Designing an antibody against an acyl carrier protein

The chemical problem at this site is a largely helical surface where positive, negative, polar and oily side chains lie close together. A charge that suits one neighbour may repel the next, and any polar group that is buried needs a partner to replace the water it loses. The target is an acyl carrier protein from Alphaproteobacteria, and the binder is an antibody Fv. All structures and outcomes here come from a predictive model, and none has been confirmed by experiment.

Target sequence: MSADNVFQRLSQVISRELGCDISDIHRDTSADDIDGWDSLAHARLILKIEEVFDLRLPGDKLFELDNVGDLVVLVSDAQG

Starting antibody: VH: QVQLQQWGAGLLKPSETLSLTCGVYGEIDYNLLYSWVRQPPGKRLEWIGEIFGSSSTEYHPSLKSRVTISLDMSKNQFSLNLTSVTAADTAVYFCARQANDPNLPFGPWGQGTLVTVSS VL: DIQMTQSPSFVSASVGDRVTITCRASQGINSMLAWYQQKPGKAPKLVIYAASNLQSGVPSRFSGSGSGTEFTLTISSLQPEDFATYYCQHYRGHISFGQGTKLEIK

Computed backbone of the complex, before any changes:
């Protein structure tokens, strides 16, 4: 899956799980930019992302993400 | 514009596999969500699952162990397989497309296929 | 998962009446709600999206309102072709539909 397709799918998942407008999600969007994206929501979102992409993300990197673009890279790397 | 047309066998015996195909006609965008929804007679619509691209799926938890949705880009078709059917799986099955914004609802829809699981 | 509850389950009304149907979500869904019209043997037809936006080609007598957990669909002057079952649908998390409201013409 290309990085652009990963971003589109991540945006769909984030929008659905957090209840935000997908047009507000960009690669430079941070958790602080989205209402309700606290640590509990982040953990739930990661579990959903792992389900939707059928993969496991490295746990040590999950709390070092600055924005959605970093998440795109992390998912793309996990896909191989 | 874009039209969805679906086909597949409408009469099954218990334990068989339901198999439906949805063809996408017109201007095709493979970066959209493709979904299956069912409606048991006289009951509410139930979302079954979705596929994005050729590999990213999400299924309703109650069906996840029995359902597979796949996309064939060379034929512009996506399919539903539901294994080990019982009478509870009797429903009208619809394919549907969703825009590249999950905040937008389904459309267009396929014409619907009644699937009956006999005893 | 978020449960959707519609009321009333049935409406019997005359042509020209104003009809209001309510949909309640068990948790907040912002404005991520759609209304569909379904006639027997047909696929659902989108009427309202994002709680209040009228779908192209739908008559202006249809309107939607609400946010958070409580939403309404209103038909300002009922017409014979409006006889149908109406469903709300949320799309936050796992998609689910209300149980429907059957609108019958007296």

The prefixes H: and L: mark the antibody's heavy and light chains, each numbered sequentially, and residues without a prefix belong to the target. Each mutant is made from, and compared with, the template, meaning the best design so far.

1. What happens when H:E58D shortens an acidic side chain in CDR-H2? Result: The mutant is more likely to bind, by the model, and becomes the template. H:Glu58 forms salt bridges with Arg16 and Lys48, rests against Val52 and lies near the like charge of Glu51. H:Asp58 keeps all of this except the bridge to Arg16. The shorter acid may fit the space better, but the contacts alone do not explain the gain.

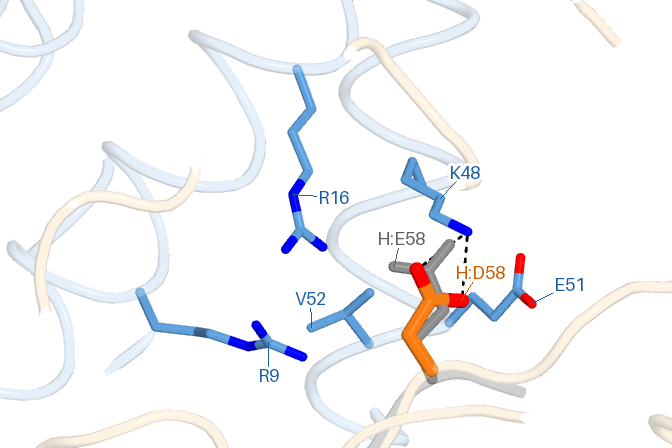
H:E58D is shown with the old side chain in gray, the new one in orange, and target residues including Arg16, Lys48, Glu51 and Val52 in blue. Each close-up shows one of several predicted models, with close polar atoms joined by dashes; the text goes by what most predictions agree on, which may be fewer bonds.

2. How does the design respond to H:G53N, which adds a side chain in CDR-H2? Result: The model rates binding as more likely, and the change is carried forward. H:Gly53 has no lasting contact with the target, whereas H:Asn53 lies against Asn5 and hydrogen-bonds to it. Amides can both donate and accept hydrogen bonds, so this pairing plausibly accounts for the improvement.

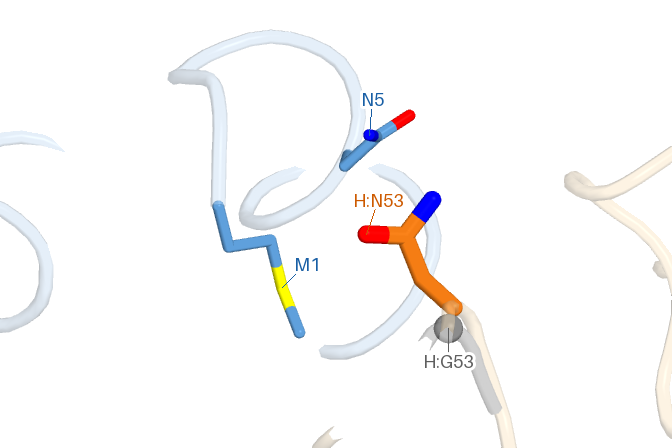
H:G53N is shown with target Met1 and Asn5.

3. What does H:S54D do by placing a negative charge next along that loop? Result: This mutant is far less likely to bind, by the model, and is set aside. H:Ser54 makes no steady contact, and H:Asp54 only grazes Met1, Arg9 and Phe53. Meanwhile H:Phe52 loses Met1, and H:Ser56 gives up its packing on Arg9 and its hydrogen bond to the Val52 backbone, resting against Val52 instead. The acid seems to disturb its neighbours without finding a salt bridge of its own.

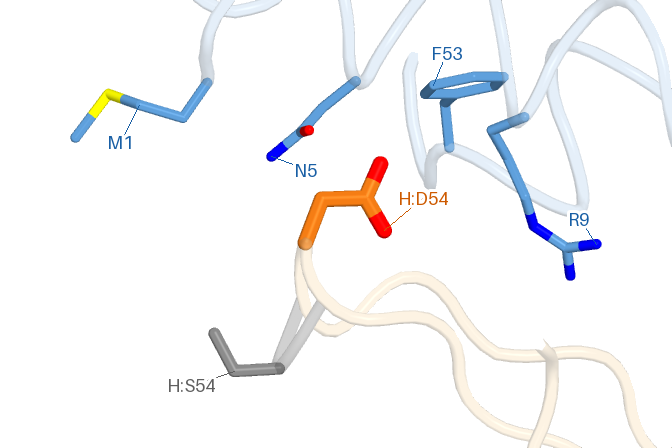
H:S54D is shown near target Met1, Asn5, Arg9 and Phe53, with the old binder laid onto the new pose.

4. How does L:Y91E, an acid in place of an aromatic ring in CDR-L3, compare? Result: The predicted likelihood of binding is about the same, so the template stays. L:Tyr91 only brushes Arg16, while L:Glu91 forms a salt bridge with it. However, H:Phe52 loses its contact with Gln12, and H:Asn53 its hydrogen bond to Asn5. These losses may cancel the benefit of the new charge pair.

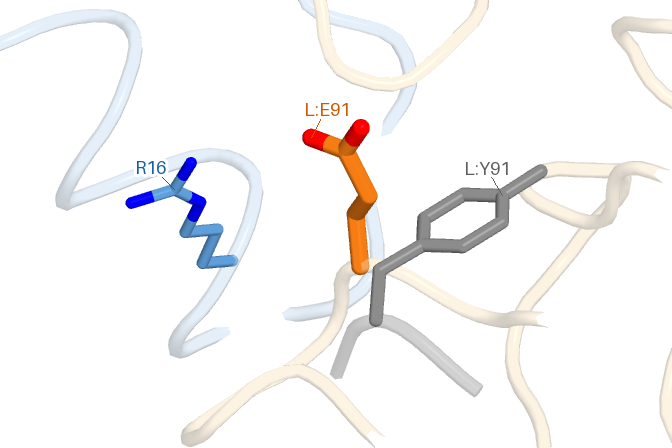
L:Y91E is shown with target Arg16.

5. What follows when H:P102N replaces a proline in CDR-H3? Result: By the model, the mutant is more likely to bind, and it takes over as the template. H:Pro102 sits against Ser15, Arg16 and Ile22, whereas H:Asn102 makes only glancing contact with Ile22 and Ser23. A hydrogen bond from L:His94 to Lys48 also disappears. Removing the proline ring may let the loop settle more comfortably, though nothing in the contacts accounts for the gain.

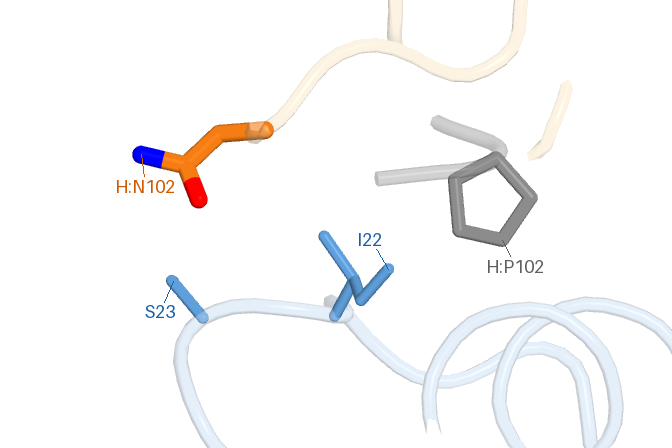
H:P102N is shown near target Ile22 and Ser23, with the old binder superimposed on the new pose.

6. How does H:S54D fare on this template? Result: Binding is less likely, by the model, and the change is dropped. Where the serine has no steady partner, H:Asp54 now lies against Met1. L:His94 regains Lys48, but H:Phe52 again loses Met1, and H:Ser56 again trades its Arg9 packing and its bond to the Val52 backbone for simple contact with Val52. The same disturbance on both templates suggests that aspartate suits this part of the loop poorly.

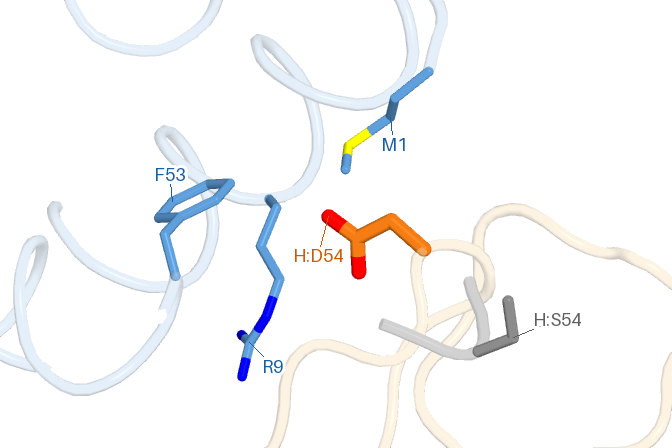
H:S54D is shown near target Met1, Arg9 and Phe53, with the old binder laid onto the new pose.

7. What is the effect of H:S56E, a longer, charged side chain in CDR-H2? Result: The model finds this mutant much less likely to bind, and the serine stays. H:Ser56 nestles against Arg9 and hydrogen-bonds to both Arg9 and the Val52 backbone. H:Glu56 loses these interactions and lies against Met1 and Phe53, whose oily side chains offer a charge little. New light-chain contacts with Arg16 and Lys48 do not compensate. The position appears to need a small side chain that can donate a hydrogen bond.

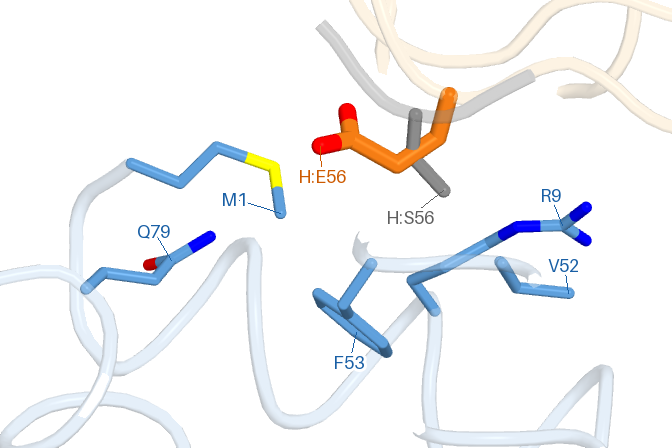
H:S56E is shown with target residues including Met1, Arg9, Val52 and Phe53.

8. What happens when H:E50Q turns a CDR-H2 acid into its amide? Result: The mutant is far less likely to bind, by the model, and is not kept. H:Glu50 forms salt bridges with Arg9 and Arg16. With H:Gln50, the complex cannot be placed with confidence, so its contacts are unknown. Glutamine is nearly the same shape as glutamate, which points to the negative charge as the feature that matters.

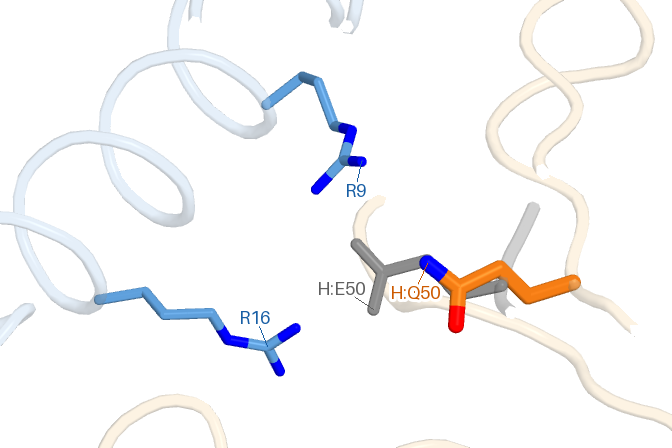
H:E50Q is shown with target Arg9 and Arg16.

9. How does the charge reversal H:D58R in CDR-H2 turn out? Result: Binding becomes much less likely in the model, and the template keeps its aspartate. H:Asp58 pairs with Lys48. H:Arg58 reaches Glu17 for a salt bridge and still touches Val52, but it lies against Arg16 and close to Lys48, both positive like itself. Fresh contacts from H:Asn103 to Gln12 and L:Met32 to Arg16 do not rescue it. Repulsion and the lost Lys48 bridge probably outweigh the new pairing.

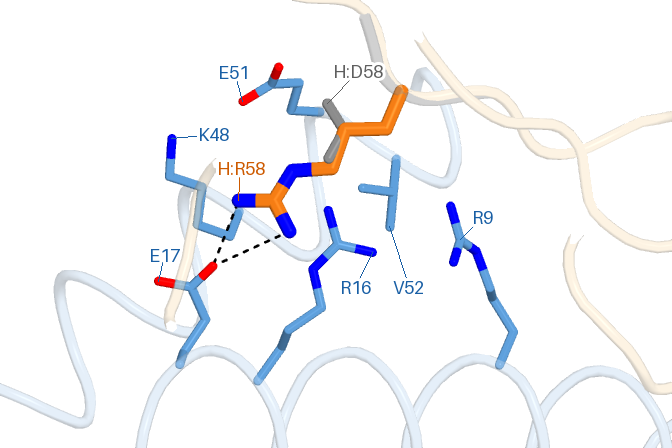
H:D58R is shown with target residues including Arg16, Glu17, Lys48 and Val52.

10. What comes of lengthening an acid in CDR-H3 with H:D101E? Result: The mutant is about as likely to bind, by the model, and the template is unchanged. H:Asp101 skims Gln8 and Ile22, and H:Glu101 skims only Ile22. Elsewhere H:Asn100 meets Gln8 and L:His94 bonds to Lys48. Neither acid has a charged partner, which may be why length matters little.

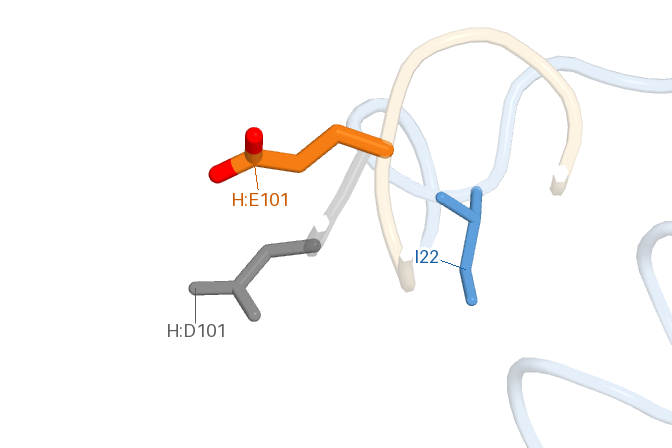
H:D101E is shown near target Ile22, with the old binder superimposed on the new pose.

11. What does H:P105V do further along CDR-H3? Result: The model makes this mutant more likely to bind, and it becomes the template. Neither the proline nor the valine makes steady contact with the target. Yet the H:Asn31 backbone gains a hydrogen bond to Gln12, H:Asn102 settles against Ser23, and H:Leu104 against Ile22. The effect seems indirect, perhaps because a freer backbone positions the surrounding residues better.

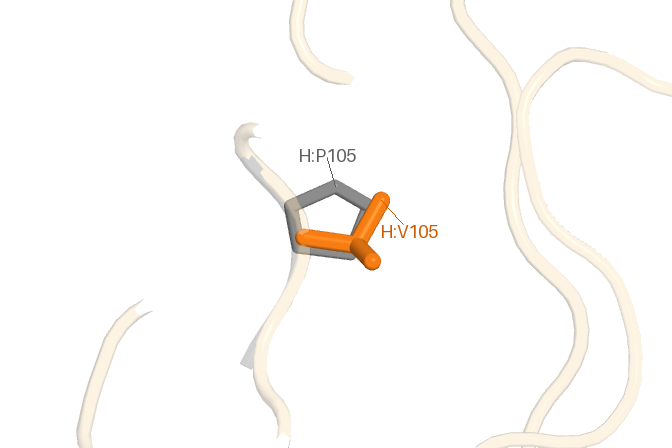
H:P105V is shown, with no target residue close enough to be drawn.

12. How does the larger ring of H:F52W fare in CDR-H2? Result: This mutant is less likely to bind, by the model, so phenylalanine remains. H:Phe52 lies across Met1, Asn5, Gln8, Arg9 and Gln12, and H:Trp52 keeps all but Gln12. H:Asn31 loses its hydrogen bonds to Asn5 and Gln12, and H:Gln98 its bond to Gln12. New contacts with Gln8, Arg16 and Ile22 do not make up for this. The extra bulk probably shifts the helix away from its polar partners.

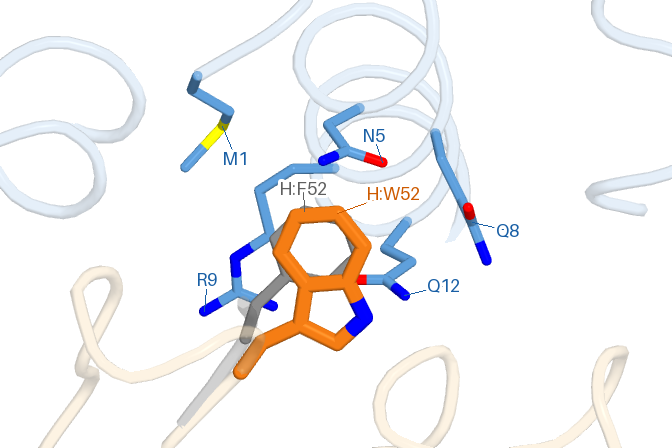
H:F52W is shown with target Met1, Asn5, Gln8, Arg9 and Gln12.

13. What happens when L:G93A adds a methyl group in CDR-L3? Result: The model sees little difference in the likelihood of binding, and the glycine stays. Both residues make the same backbone-to-backbone hydrogen bond with Arg16. That bond needs no side chain, and the methyl apparently fits without contributing.

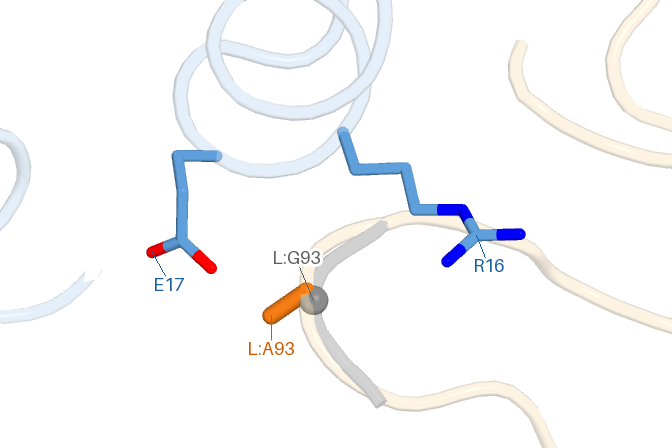
L:G93A is shown with target Arg16 and Glu17.

14. What is the effect of removing a hydroxyl in CDR-L3 with L:Y91F? Result: By the model, binding is less likely, and the change is discarded. Either ring only grazes Arg16. H:Leu104 and the L:Gly93 backbone gain contacts with Arg16, but the H:Asn31 backbone loses its bond to Gln12. Since glutamate is tolerated here on an earlier template, a polar tip may be useful, although the direct contacts do not show why.

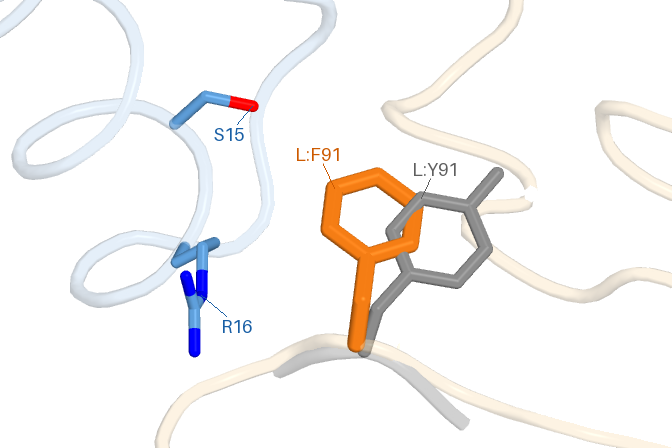
L:Y91F is shown with target Ser15 and Arg16.

15. How does H:T57S, which trims a methyl group in CDR-H2, compare? Result: The mutant is roughly as likely to bind, by the model, and is not carried forward. Threonine and serine both sit at the fringe of Arg9 and Val52, and L:Asn30 picks up a hydrogen bond to the Leu18 backbone. The methyl seems to do little at this interface.

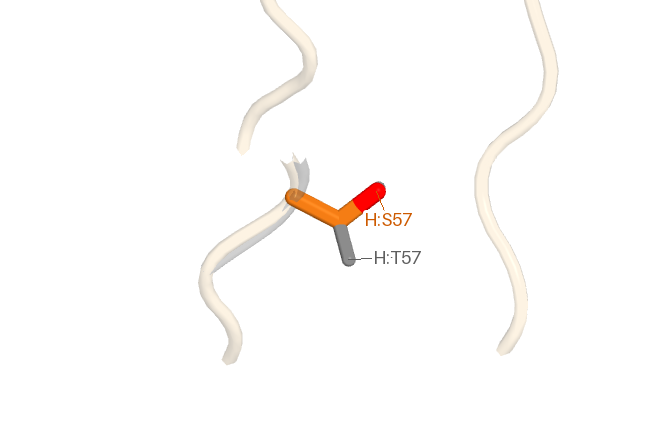
H:T57S is shown, with no target residue near enough to appear.

16. What follows when L:I95Y brings an aromatic ring into CDR-L3? Result: The modelled chance of binding hardly moves, so the template stands. Isoleucine and tyrosine both rest against Arg16, and the mutant adds Arg16 contacts from H:Leu104 and the L:Gly93 backbone. Either side chain appears to give the long arginine an adequate surface to lie on.

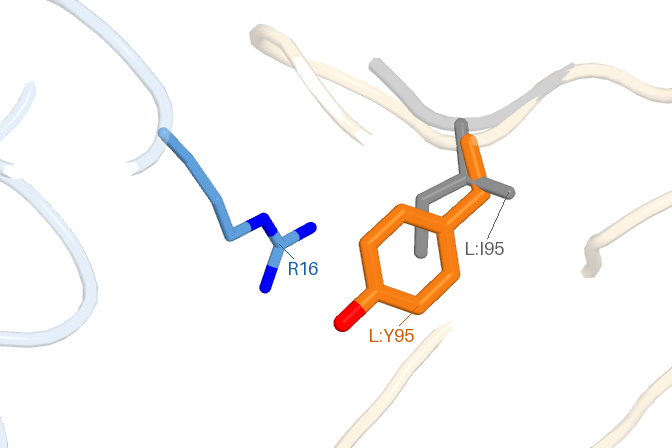
L:I95Y is shown with target Arg16.

17. What does H:L33I do by moving a side-chain branch in CDR-H1? Result: The mutant is less likely to bind, by the model, and leucine is retained. Both isomers touch Gln12, but with isoleucine, H:Asn31 and H:Gln98 lose their hydrogen bonds to that residue. H:Asn31 also loses contact with Gln8, while H:Asn102 gains Ile22. Branching closer to the backbone may upset the fit around Gln12.

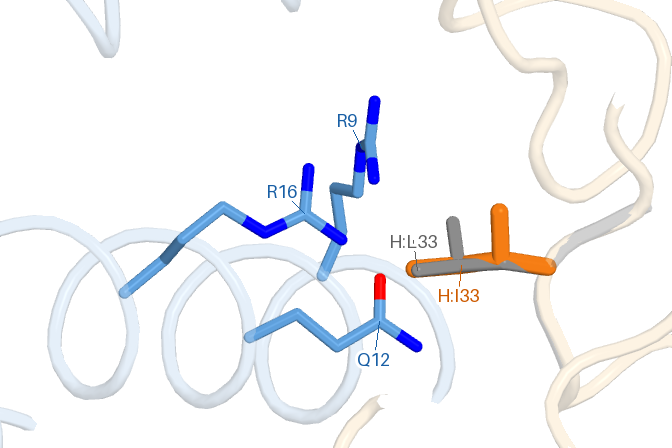
H:L33I is shown with target Arg9, Gln12 and Arg16.

The best design overall is mutant 11, which combines H:E58D, H:G53N, H:P102N and H:P105V. By the model, it is far more likely to bind than the starting antibody, and its interface is predicted with confidence.

Final antibody: VH: QVQLQQWGAGLLKPSETLSLTCGVYGEIDYNLLYSWVRQPPGKRLEWIGEIFNSSSTDYHPSLKSRVTISLDMSKNQFSLNLTSVTAADTAVYFCARQANDNNLVFGPWGQGTLVTVSS VL: DIQMTQSPSFVSASVGDRVTITCRASQGINSMLAWYQQKPGKAPKLVIYAASNLQSGVPSRFSGSGSGTEFTLTISSLQPEDFATYYCQHYRGHISFGQGTKLEIK

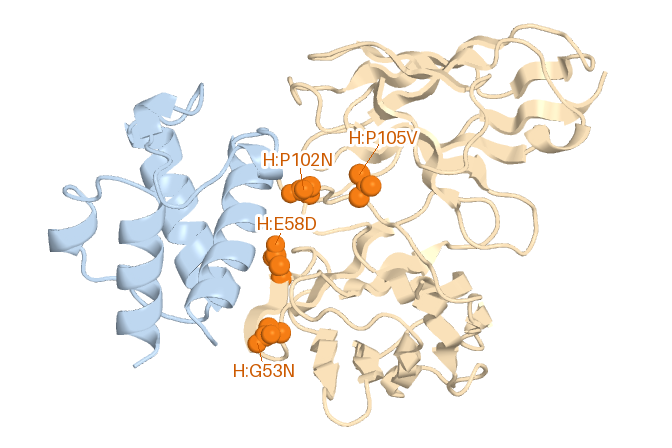
The whole final complex is shown with the target in pale blue, the binder in pale orange, and the side chains that differ from the start as orange spheres.

Against this target, the predictions favor acids placed directly opposite its positive residues: H:Glu50 for Arg9 and Arg16, and a short acid, H:Asp58, for Lys48. They also favor a small hydroxyl side chain at H:Ser56, bonded to Arg9 and the Val52 backbone. Along the helix from Asn5 to Gln12, shape appears to count, with H:Phe52 and H:Leu33 packing while H:Asn31 and H:Gln98 hydrogen-bond to Gln12. H:Asn53 is preferred to glycine, although its Asn5 bond is absent from the final structure.

In CDR-H3, the predictions favor H:Asn102 and H:Val105 over prolines, with H:Leu104 lying against Gln12 and Ile22. The light chain meets Arg16 and bonds to the backbone at Leu18 and Gly19, and it seems to want a polar group at L:Tyr91. The changes tried at H:Thr57, H:Asp101, L:Gly93 and L:Ile95 make little predicted difference.

The model disfavors neutralizing H:Glu50, making H:Asp58 positive, putting acids at H:Ser54 or H:Ser56 near Met1 and Phe53, and changing the bulk or branching beside Gln12. A new salt bridge is not enough to improve predicted binding when it comes at the cost of the interactions around it.